Researcher: The target is a response regulator receiver domain-containing protein from Pedobacter, possibly just one domain of it: MKKVYLIDDDEVFVFLTKRIIEKSNANVSIQVFTNGQDAIDHLMDIALDKDALPDVILLDLNMPVMDGWEFLEAYQYIEFANKRPDLYIVTSSISPHEIERAKHLKIVNEFIVKPLAKEKFIEIISNL

The starting design is this minibinder: MRKAPLVVEGDLSRFSQEELEELARIVASGRYDVRVRFPELRDWKRISRPLQRVLELLGSDEEARLRLLEAVYEGYERYMAQ

Structure prediction before any mutation:
Amino acid sequence: MKKVYLIDDDEVFVFLTKRIIEKSNANVSIQVFTNGQDAIDHLMDIALDKDALPDVILLDLNMPVMDGWEFLEAYQYIEFANKRPDLYIVTSSISPHEIERAKHLKIVNEFIVKPLAKEKFIEIISNL
Amino acid sequence: MRKAPLVVEGDLSRFSQEELEELARIVASGRYDVRVRFPELRDWKRISRPLQRVLELLGSDEEARLRLLEAVYEGYERYMAQ
């Protein structure tokens, strides 16, 4: 079973993503975090447990408490016992500044503009 | 189906606060088969922000919130299938 973390406070997007996963019949579990701080705290707690790590992180940039950029800054310093989860930025709009900033982060697999198509999600899971 | 269909379409970011309040009342009433049609998905905020405002207006009415979210999902699926 593939494990996906969705870090996003957009209730509409979260609901849509859960339905897409459910209808895809993929053997995927999803865990939702509505702010970056809760997600970072959890990842630090499980960083050395290779069986607990997610396979994929889907990260929004615009969130309360700790935004996605602040999350990424903390996330890059976490030392995982095994392969680092694949991380995709999934966000509501493209800004040239944000795209350029993301290019400098080796930990980001792809910058995706919402909405997340079912075919794109299946592609992400199939690359694991 | 006993309920009359009501299709929500157009640029939701252009809805006034008063129009969003009316939509919330319509959804909360439970008397309509509410359907959402997405005109375009290039700028997600133009769609998600008005919908989040309606969800806020529905408050703790779980059934109304679910009706709206299911209608949004069905509209999304129809749009993506084109």

Where do they meet?

Modeller: The target offers a hydrophobic patch of Val12, Phe13, Phe15, Leu16 and Ile20 on a helical surface, with Asp10 and Glu11 at one end and Arg19 and Lys23 toward the other. Loops add Ser92 and the stretch from Lys114 to Ala117. The binder covers this site mainly with its second and third helices. All structures and effects here are computed, by comparing predicted interfaces, and none is measured.

Researcher: What does the binder mutation Arg42→Gly do?

Modeller: Predicted affinity is essentially unchanged. This loop arginine only grazes the target's Val113, and glycine grazes Val113 and Lys114, so the long side chain seems to contribute little. The starting sequence remains the working design.

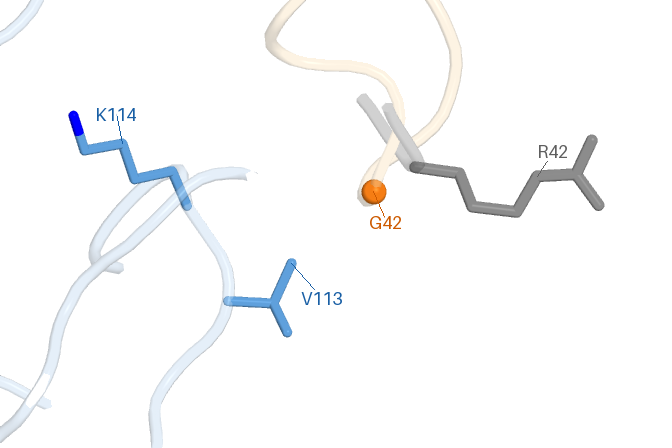
Arg42→Gly near target Val113 and Lys114, with the old side chain gray, the new one orange and target residues blue. Only one of the repeated predictions is pictured each time, with dashes for its possible hydrogen bonds; the text goes by what most predictions agree on, which may be fewer bonds.

Researcher: And Pro39→Glu?

Modeller: Predicted affinity is higher, and this variant becomes the working design. Neither residue makes lasting contact with the target from this loop position, so the contacts don't explain the gain.

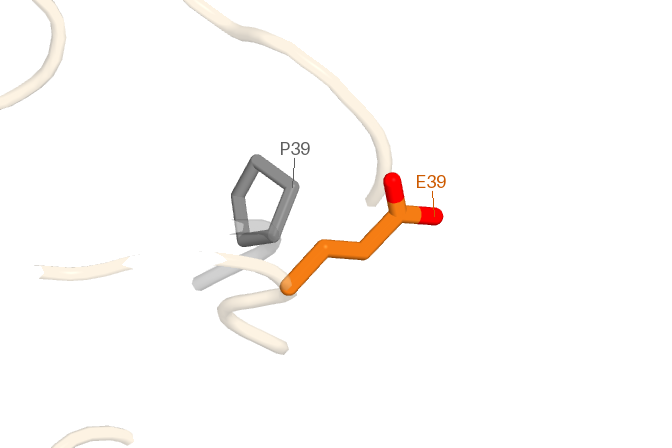
Pro39→Glu, with no target residue close enough to draw.

Researcher: What about Leu41→Asn with Trp44→Ala?

Modeller: That gives much lower predicted affinity. Trp44, on the second helix, hydrogen-bonds to target Asp10 and lies against Val12, Phe13, Leu16, Lys114 and Pro115, whereas alanine reaches only Phe13. Asn41 loses the loop leucine's contact with Pro115. Binder Val72 and Tyr76 gain contacts, but these apparently cannot replace so much nonpolar surface. Both mutations are dropped.

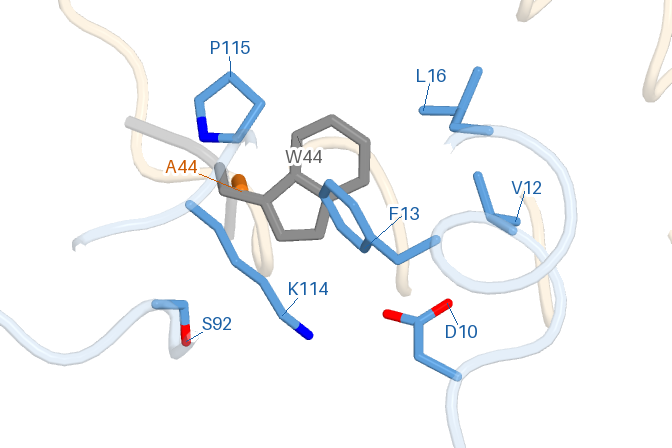
Trp44→Ala among target Asp10, Val12, Phe13, Leu16 and Pro115.

Researcher: How does Tyr73→Phe fare?

Modeller: Predicted affinity stays about level. From the third helix, phenylalanine still meets target Leu16, Arg19 and Lys23, though no longer Phe15. The hydroxyl appears dispensable, but with nothing gained the working design keeps tyrosine.

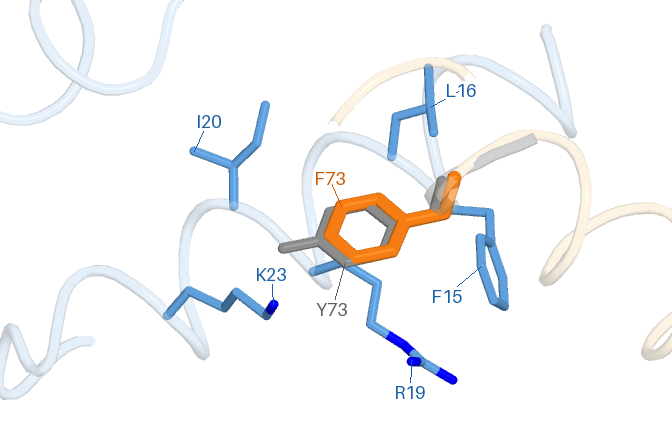
Tyr73→Phe beside target Phe15, Leu16, Arg19 and Lys23.

Researcher: Gly10→Asp in the binder?

Modeller: Predicted affinity falls, so glycine stays. Neither residue engages the target. Glycine allows backbone angles that other residues find harder to adopt, which might matter in this loop, but the contacts offer no explanation.

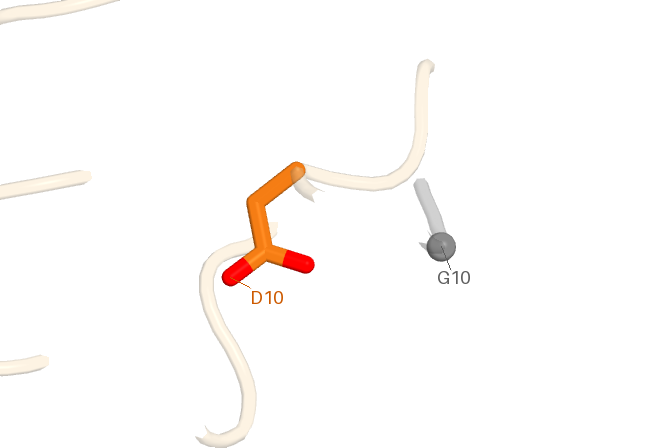
Binder Gly10→Asp, with the old binder overlaid on the new pose and no target residue near enough to show.

Researcher: What happens with Lys3→Arg and Phe15→Leu, both in the binder?

Modeller: The pair raises predicted affinity and joins the working design. Both are loop positions without stable target contacts, before or after. Elsewhere, binder Tyr76 picks up contact with target Pro115 and a hydrogen bond to the Leu116 backbone. The benefit may be indirect, and it can't be assigned to either mutation.

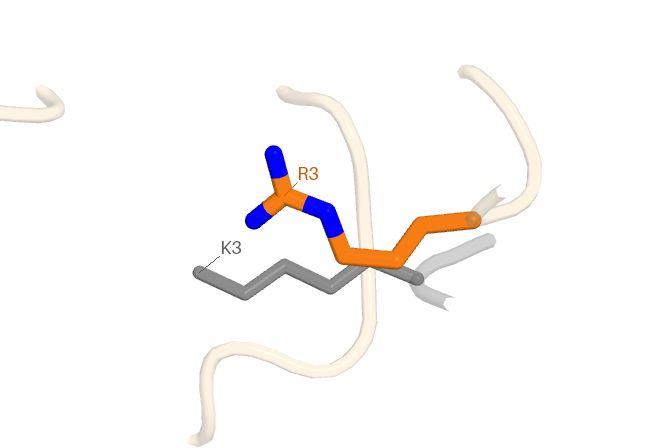
Lys3→Arg, with no target residue within drawing range.

Researcher: Leu51→Phe together with Leu55→Tyr?

Modeller: Predicted affinity drops sharply, and both leucines stay on the second helix. Leu51 rests against target Val12, which phenylalanine only skims, while Tyr55 preserves the contact with Glu11. Binder Trp44 loses Ser92 and Pro115, and Lys45 also loses Ser92. The bulkier rings may keep this helix from seating closely.

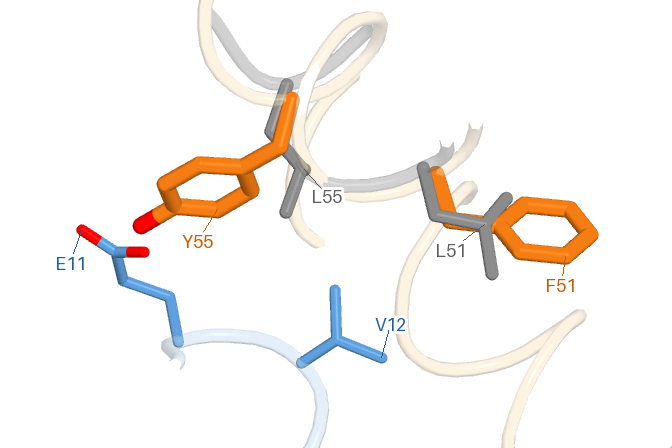
Leu51→Phe and Leu55→Tyr next to target Glu11 and Val12.

Researcher: And Ser48→Asn?

Modeller: Lower predicted affinity, so serine is retained. Both side chains hydrogen-bond to target Asp10 from the second helix. Serine's smaller size may suit the spot, but the contacts alone don't account for the difference.

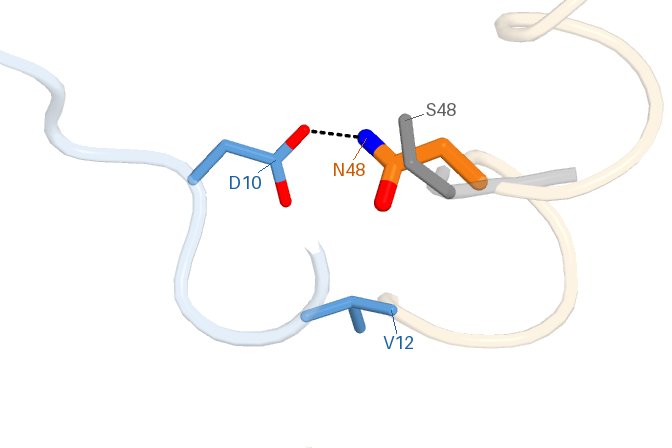
Ser48→Asn near target Asp10 and Val12.

Researcher: What of Leu41→His with Trp44→Phe?

Modeller: Predicted affinity goes down, and the variant is set aside. Histidine still touches target Pro115. Phenylalanine keeps Phe13, Leu16, Lys114 and Pro115, but loses Val12 and Ser92 and has no ring NH to donate to Asp10. Binder Leu51 also leaves Val12, although Val72 reaches it and Gln52 bonds to the target's Glu11 backbone. A smaller ring probably replaces tryptophan only partly, though histidine may share the cost.

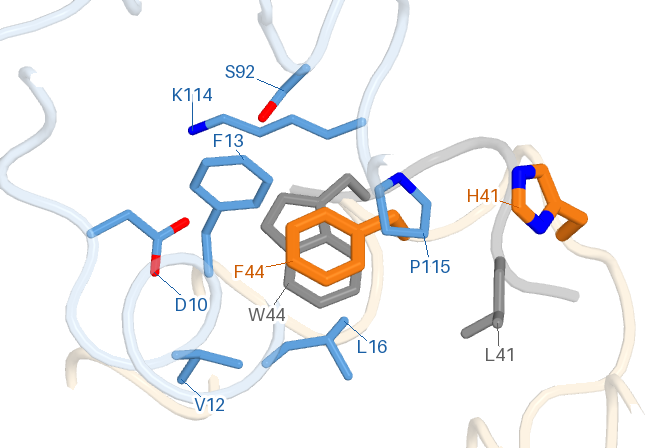
Leu41→His and Trp44→Phe with target Asp10, Val12, Phe13, Leu16 and Pro115.

Researcher: Arg65→Leu and Leu66→Met?

Modeller: Predicted affinity is far lower, so neither is kept. Arg65, on the third helix, forms a salt bridge with target Glu11, and leucine makes no lasting contact in its place. Methionine maintains the contact with target Phe15, while binder Leu69 slips off Val12. The lost charge pair is a plausible cause, though this variant doesn't isolate it.

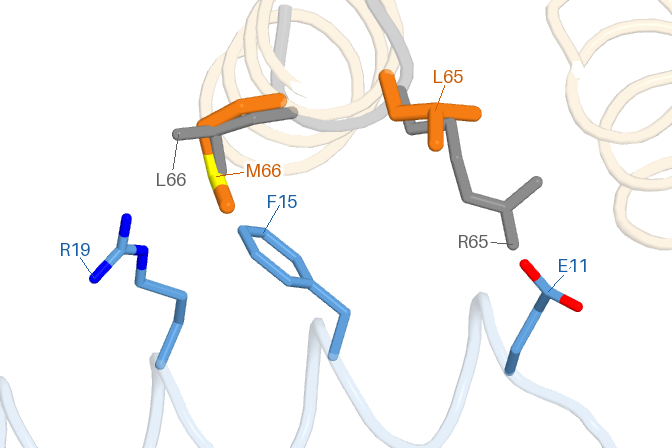
Arg65→Leu and Leu66→Met facing target Glu11, Phe15 and Arg19.

Researcher: What does Glu70→Leu do?

Modeller: It lowers predicted affinity. Leucine lies against target Phe15 as glutamate does, but cannot form the salt bridge to Arg19, and binder Tyr73 loses touch with Lys23. This third-helix position seems to need the charge as well as the packing, so Glu70 stays.

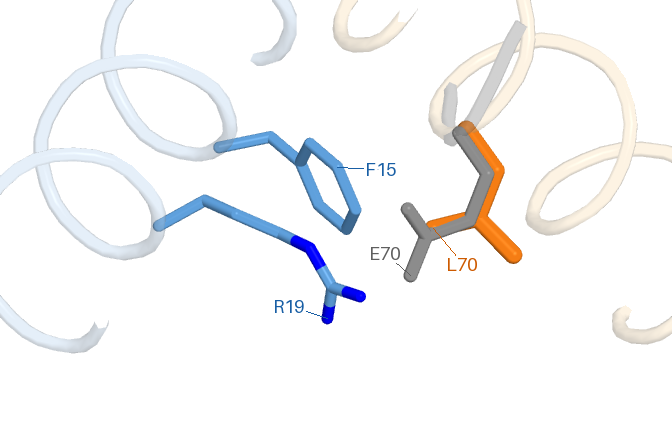
Glu70→Leu beside target Phe15 and Arg19.

Researcher: How about Lys45→Asp with Tyr73→Val?

Modeller: Predicted affinity rises, making this the working design. On the second helix, Asp45 keeps lysine's contact with target Ser92 and adds a hydrogen bond to it, despite sitting near the like-charged Asp10. Val73 touches target Phe15, Leu16 and Arg19, giving up Lys23, which now forms a salt bridge with binder Glu77. Binder Val72 gains Val12, while Tyr76 loses its bond to the Leu116 backbone. The smaller valine may let the third helix settle differently, but either mutation could supply the gain.

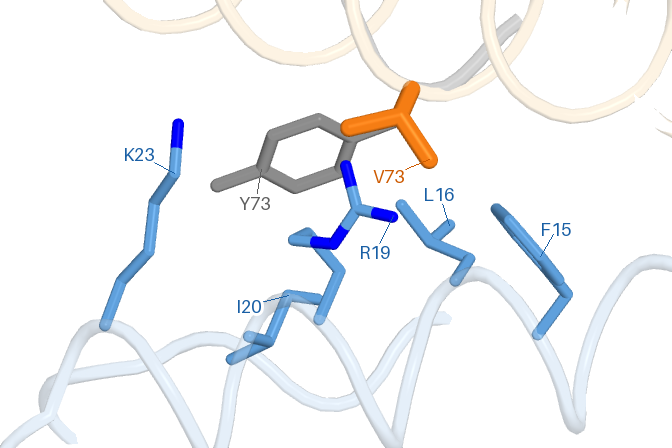
Tyr73→Val with target Phe15, Leu16, Arg19 and Lys23.

Researcher: Leu41→Ala with Glu77→Tyr?

Modeller: Much lower predicted affinity, and the working design stands. Tyrosine still touches target Lys23 but cannot form the salt bridge. Alanine still meets Pro115, with less nonpolar surface to offer, and binder Leu51 loses Val12. Both mutations could contribute.

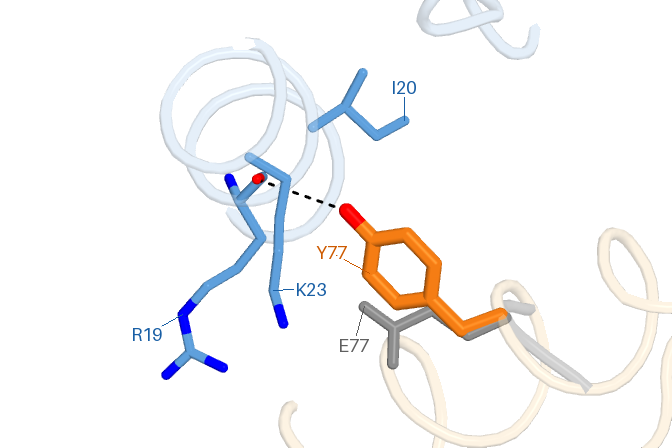
Glu77→Tyr near target Arg19, Ile20 and Lys23.

Researcher: And Leu66→Ile?

Modeller: Predicted affinity hardly moves. Leucine sits against target Phe15 and isoleucine only brushes it, which suggests that a snug fit here is not critical. Leu66 is retained.

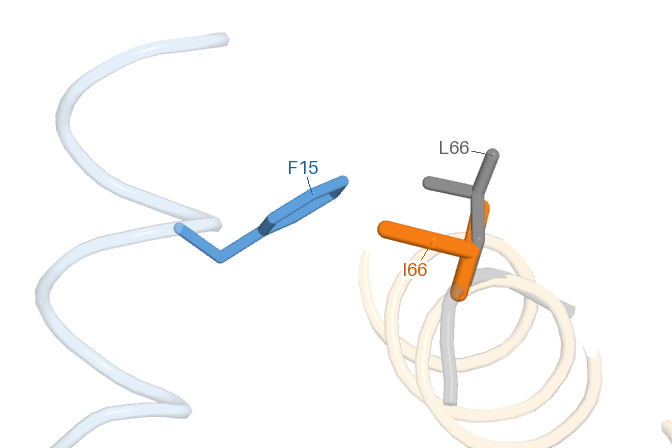
Leu66→Ile beside target Phe15.

Researcher: What comes of Trp44→Tyr and Glu77→Gln?

Modeller: A large fall in predicted affinity, so both are discarded. Tyrosine hydrogen-bonds to the target's Phe13 backbone and touches Phe13, Lys114 and Pro115, but gives up Asp10, Val12, Leu16 and Ser92. Binder Ser48 also loses its bond to Asp10, and Leu51 leaves Val12. Neutral Gln77 scarcely reaches target Lys23, so both the central packing and a salt bridge suffer.

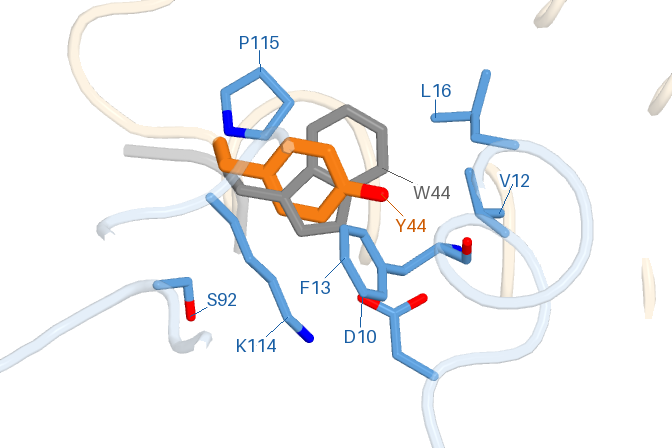
Trp44→Tyr among target Asp10, Val12, Phe13, Leu16 and Pro115.

Researcher: Leu51→Trp with Leu69→Met?

Modeller: Predicted affinity is lower, and the leucines remain. Tryptophan only skims target Val12. On the third helix, methionine holds target Phe15 but loses Val12, as does binder Val72, although Gln52 gains it. Compact aliphatic side chains seem to enclose this valine better than larger or longer ones.

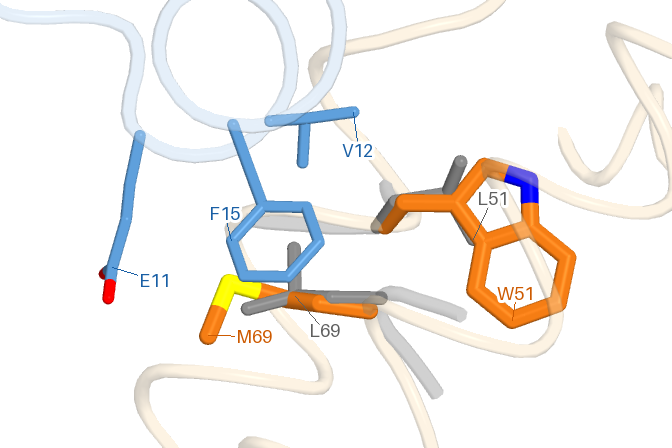
Leu51→Trp and Leu69→Met around target Glu11, Val12 and Phe15.

Researcher: And Leu55→Asp with Leu69→Asn?

Modeller: Here predicted affinity is far lower, and neither is adopted. Leu55 lies along target Glu11, whereas aspartate only grazes Glu11 and Val12 and brings a like charge toward the glutamate. Asn69 keeps target Phe15 but loses Val12. Binder Trp44 also loses Val12, Ser92 and its bond to Asp10, suggesting that polar residues here unsettle the wider interface.

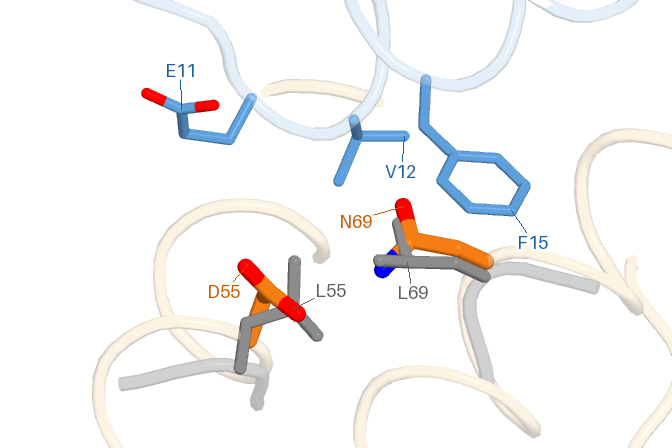
Leu55→Asp and Leu69→Asn near target Glu11, Val12 and Phe15.

Researcher: What about Glu70→Ser and Val72→Glu?

Modeller: Predicted affinity declines steeply, so the working design is unchanged. Serine forfeits the salt bridge to target Arg19 and hardly reaches Phe15. Glu72, also on the third helix, still touches target Val12, but puts a charge against a nonpolar side chain, which is probably costly. Binder Asp45 loses its packing against Ser92 too.

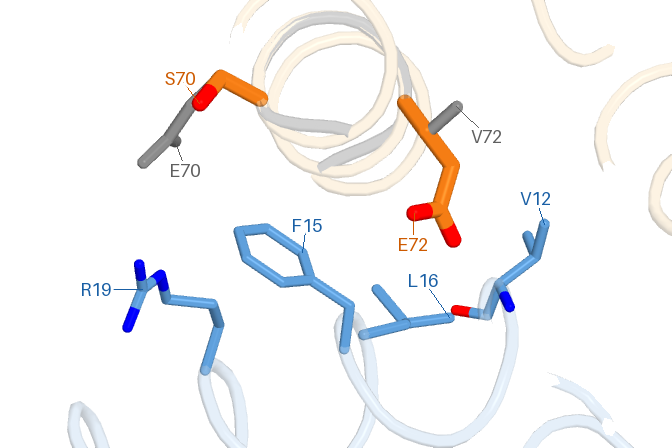
Glu70→Ser and Val72→Glu with target Val12, Phe15, Leu16 and Arg19.

Researcher: Asp45→Arg with Tyr76→Glu?

Modeller: Predicted affinity is much lower, and the variant is dropped. Arginine removes the like-charge pairing with target Asp10 and still touches Ser92, but without the hydrogen bond. Tyr76, on the third helix, spans target Leu16, Ile20 and Pro115, while glutamate holds none of them. Binder Gln52 also loses Asp10, and Val72 loses Val12. Uncovering that hydrophobic surface is a likely cost, though the mutations aren't separated.

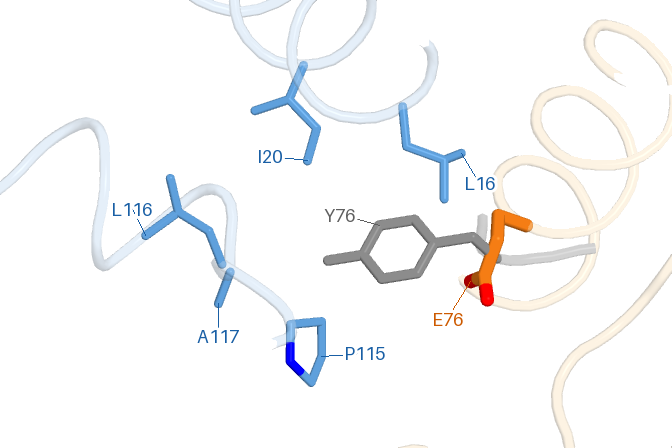
Tyr76→Glu beside target Leu16, Ile20 and Pro115.

Researcher: Which design is best overall?

Modeller: The one carrying Lys3→Arg, Phe15→Leu, Pro39→Glu, Lys45→Asp and Tyr73→Val. Its predicted affinity is much higher than the starting design's, and its interface is modelled with confidence.

Its sequence is: MRRAPLVVEGDLSRLSQEELEELARIVASGRYDVRVRFEELRDWDRISRPLQRVLELLGSDEEARLRLLEAVVEGYERYMAQ

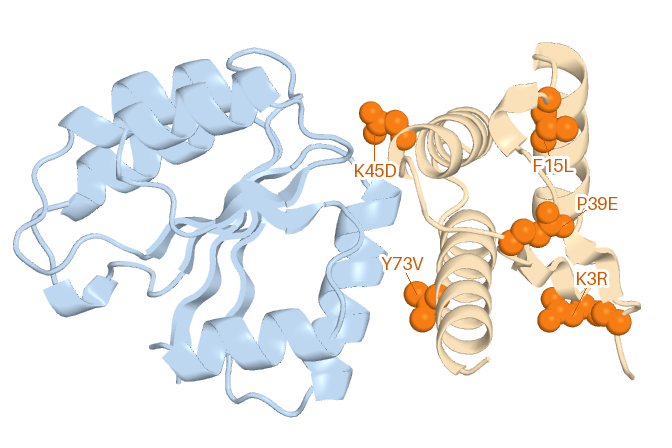
The final complex, with the target pale blue, the binder pale orange and side chains that differ from the start as orange spheres.

Researcher: So what does this target want from a binder?

Modeller: The predictions favor a closely covered hydrophobic patch with polar partners around it. Binder Trp44 is central, spanning target Val12, Phe13, Leu16 and Pro115 while bonding to Asp10. Binder Leu51, Leu69 and Val72 enclose Val12, Leu55 lies along Glu11, and Leu41 and Tyr76 cover Pro115, with Tyr76 extending to Leu16 and Ile20. Position 73 can be as small as valine, at least alongside Asp45.

At the rim, they favor opposite charges: binder Arg65 for target Glu11, Glu70 for Arg19 and Glu77 for Lys23. Short polar side chains suit the hydrogen bonds, binder Ser48 to target Asp10 and Asp45 to Ser92.

They weigh against replacing Trp44, putting aromatic rings at binder position 51, placing polar or charged groups over the hydrophobic patch, and neutralizing the salt bridges. Much of this rests on paired mutations, so individual contributions remain inferences. Binder loops away from the target also shift predicted affinity in both directions, for reasons the contacts leave open.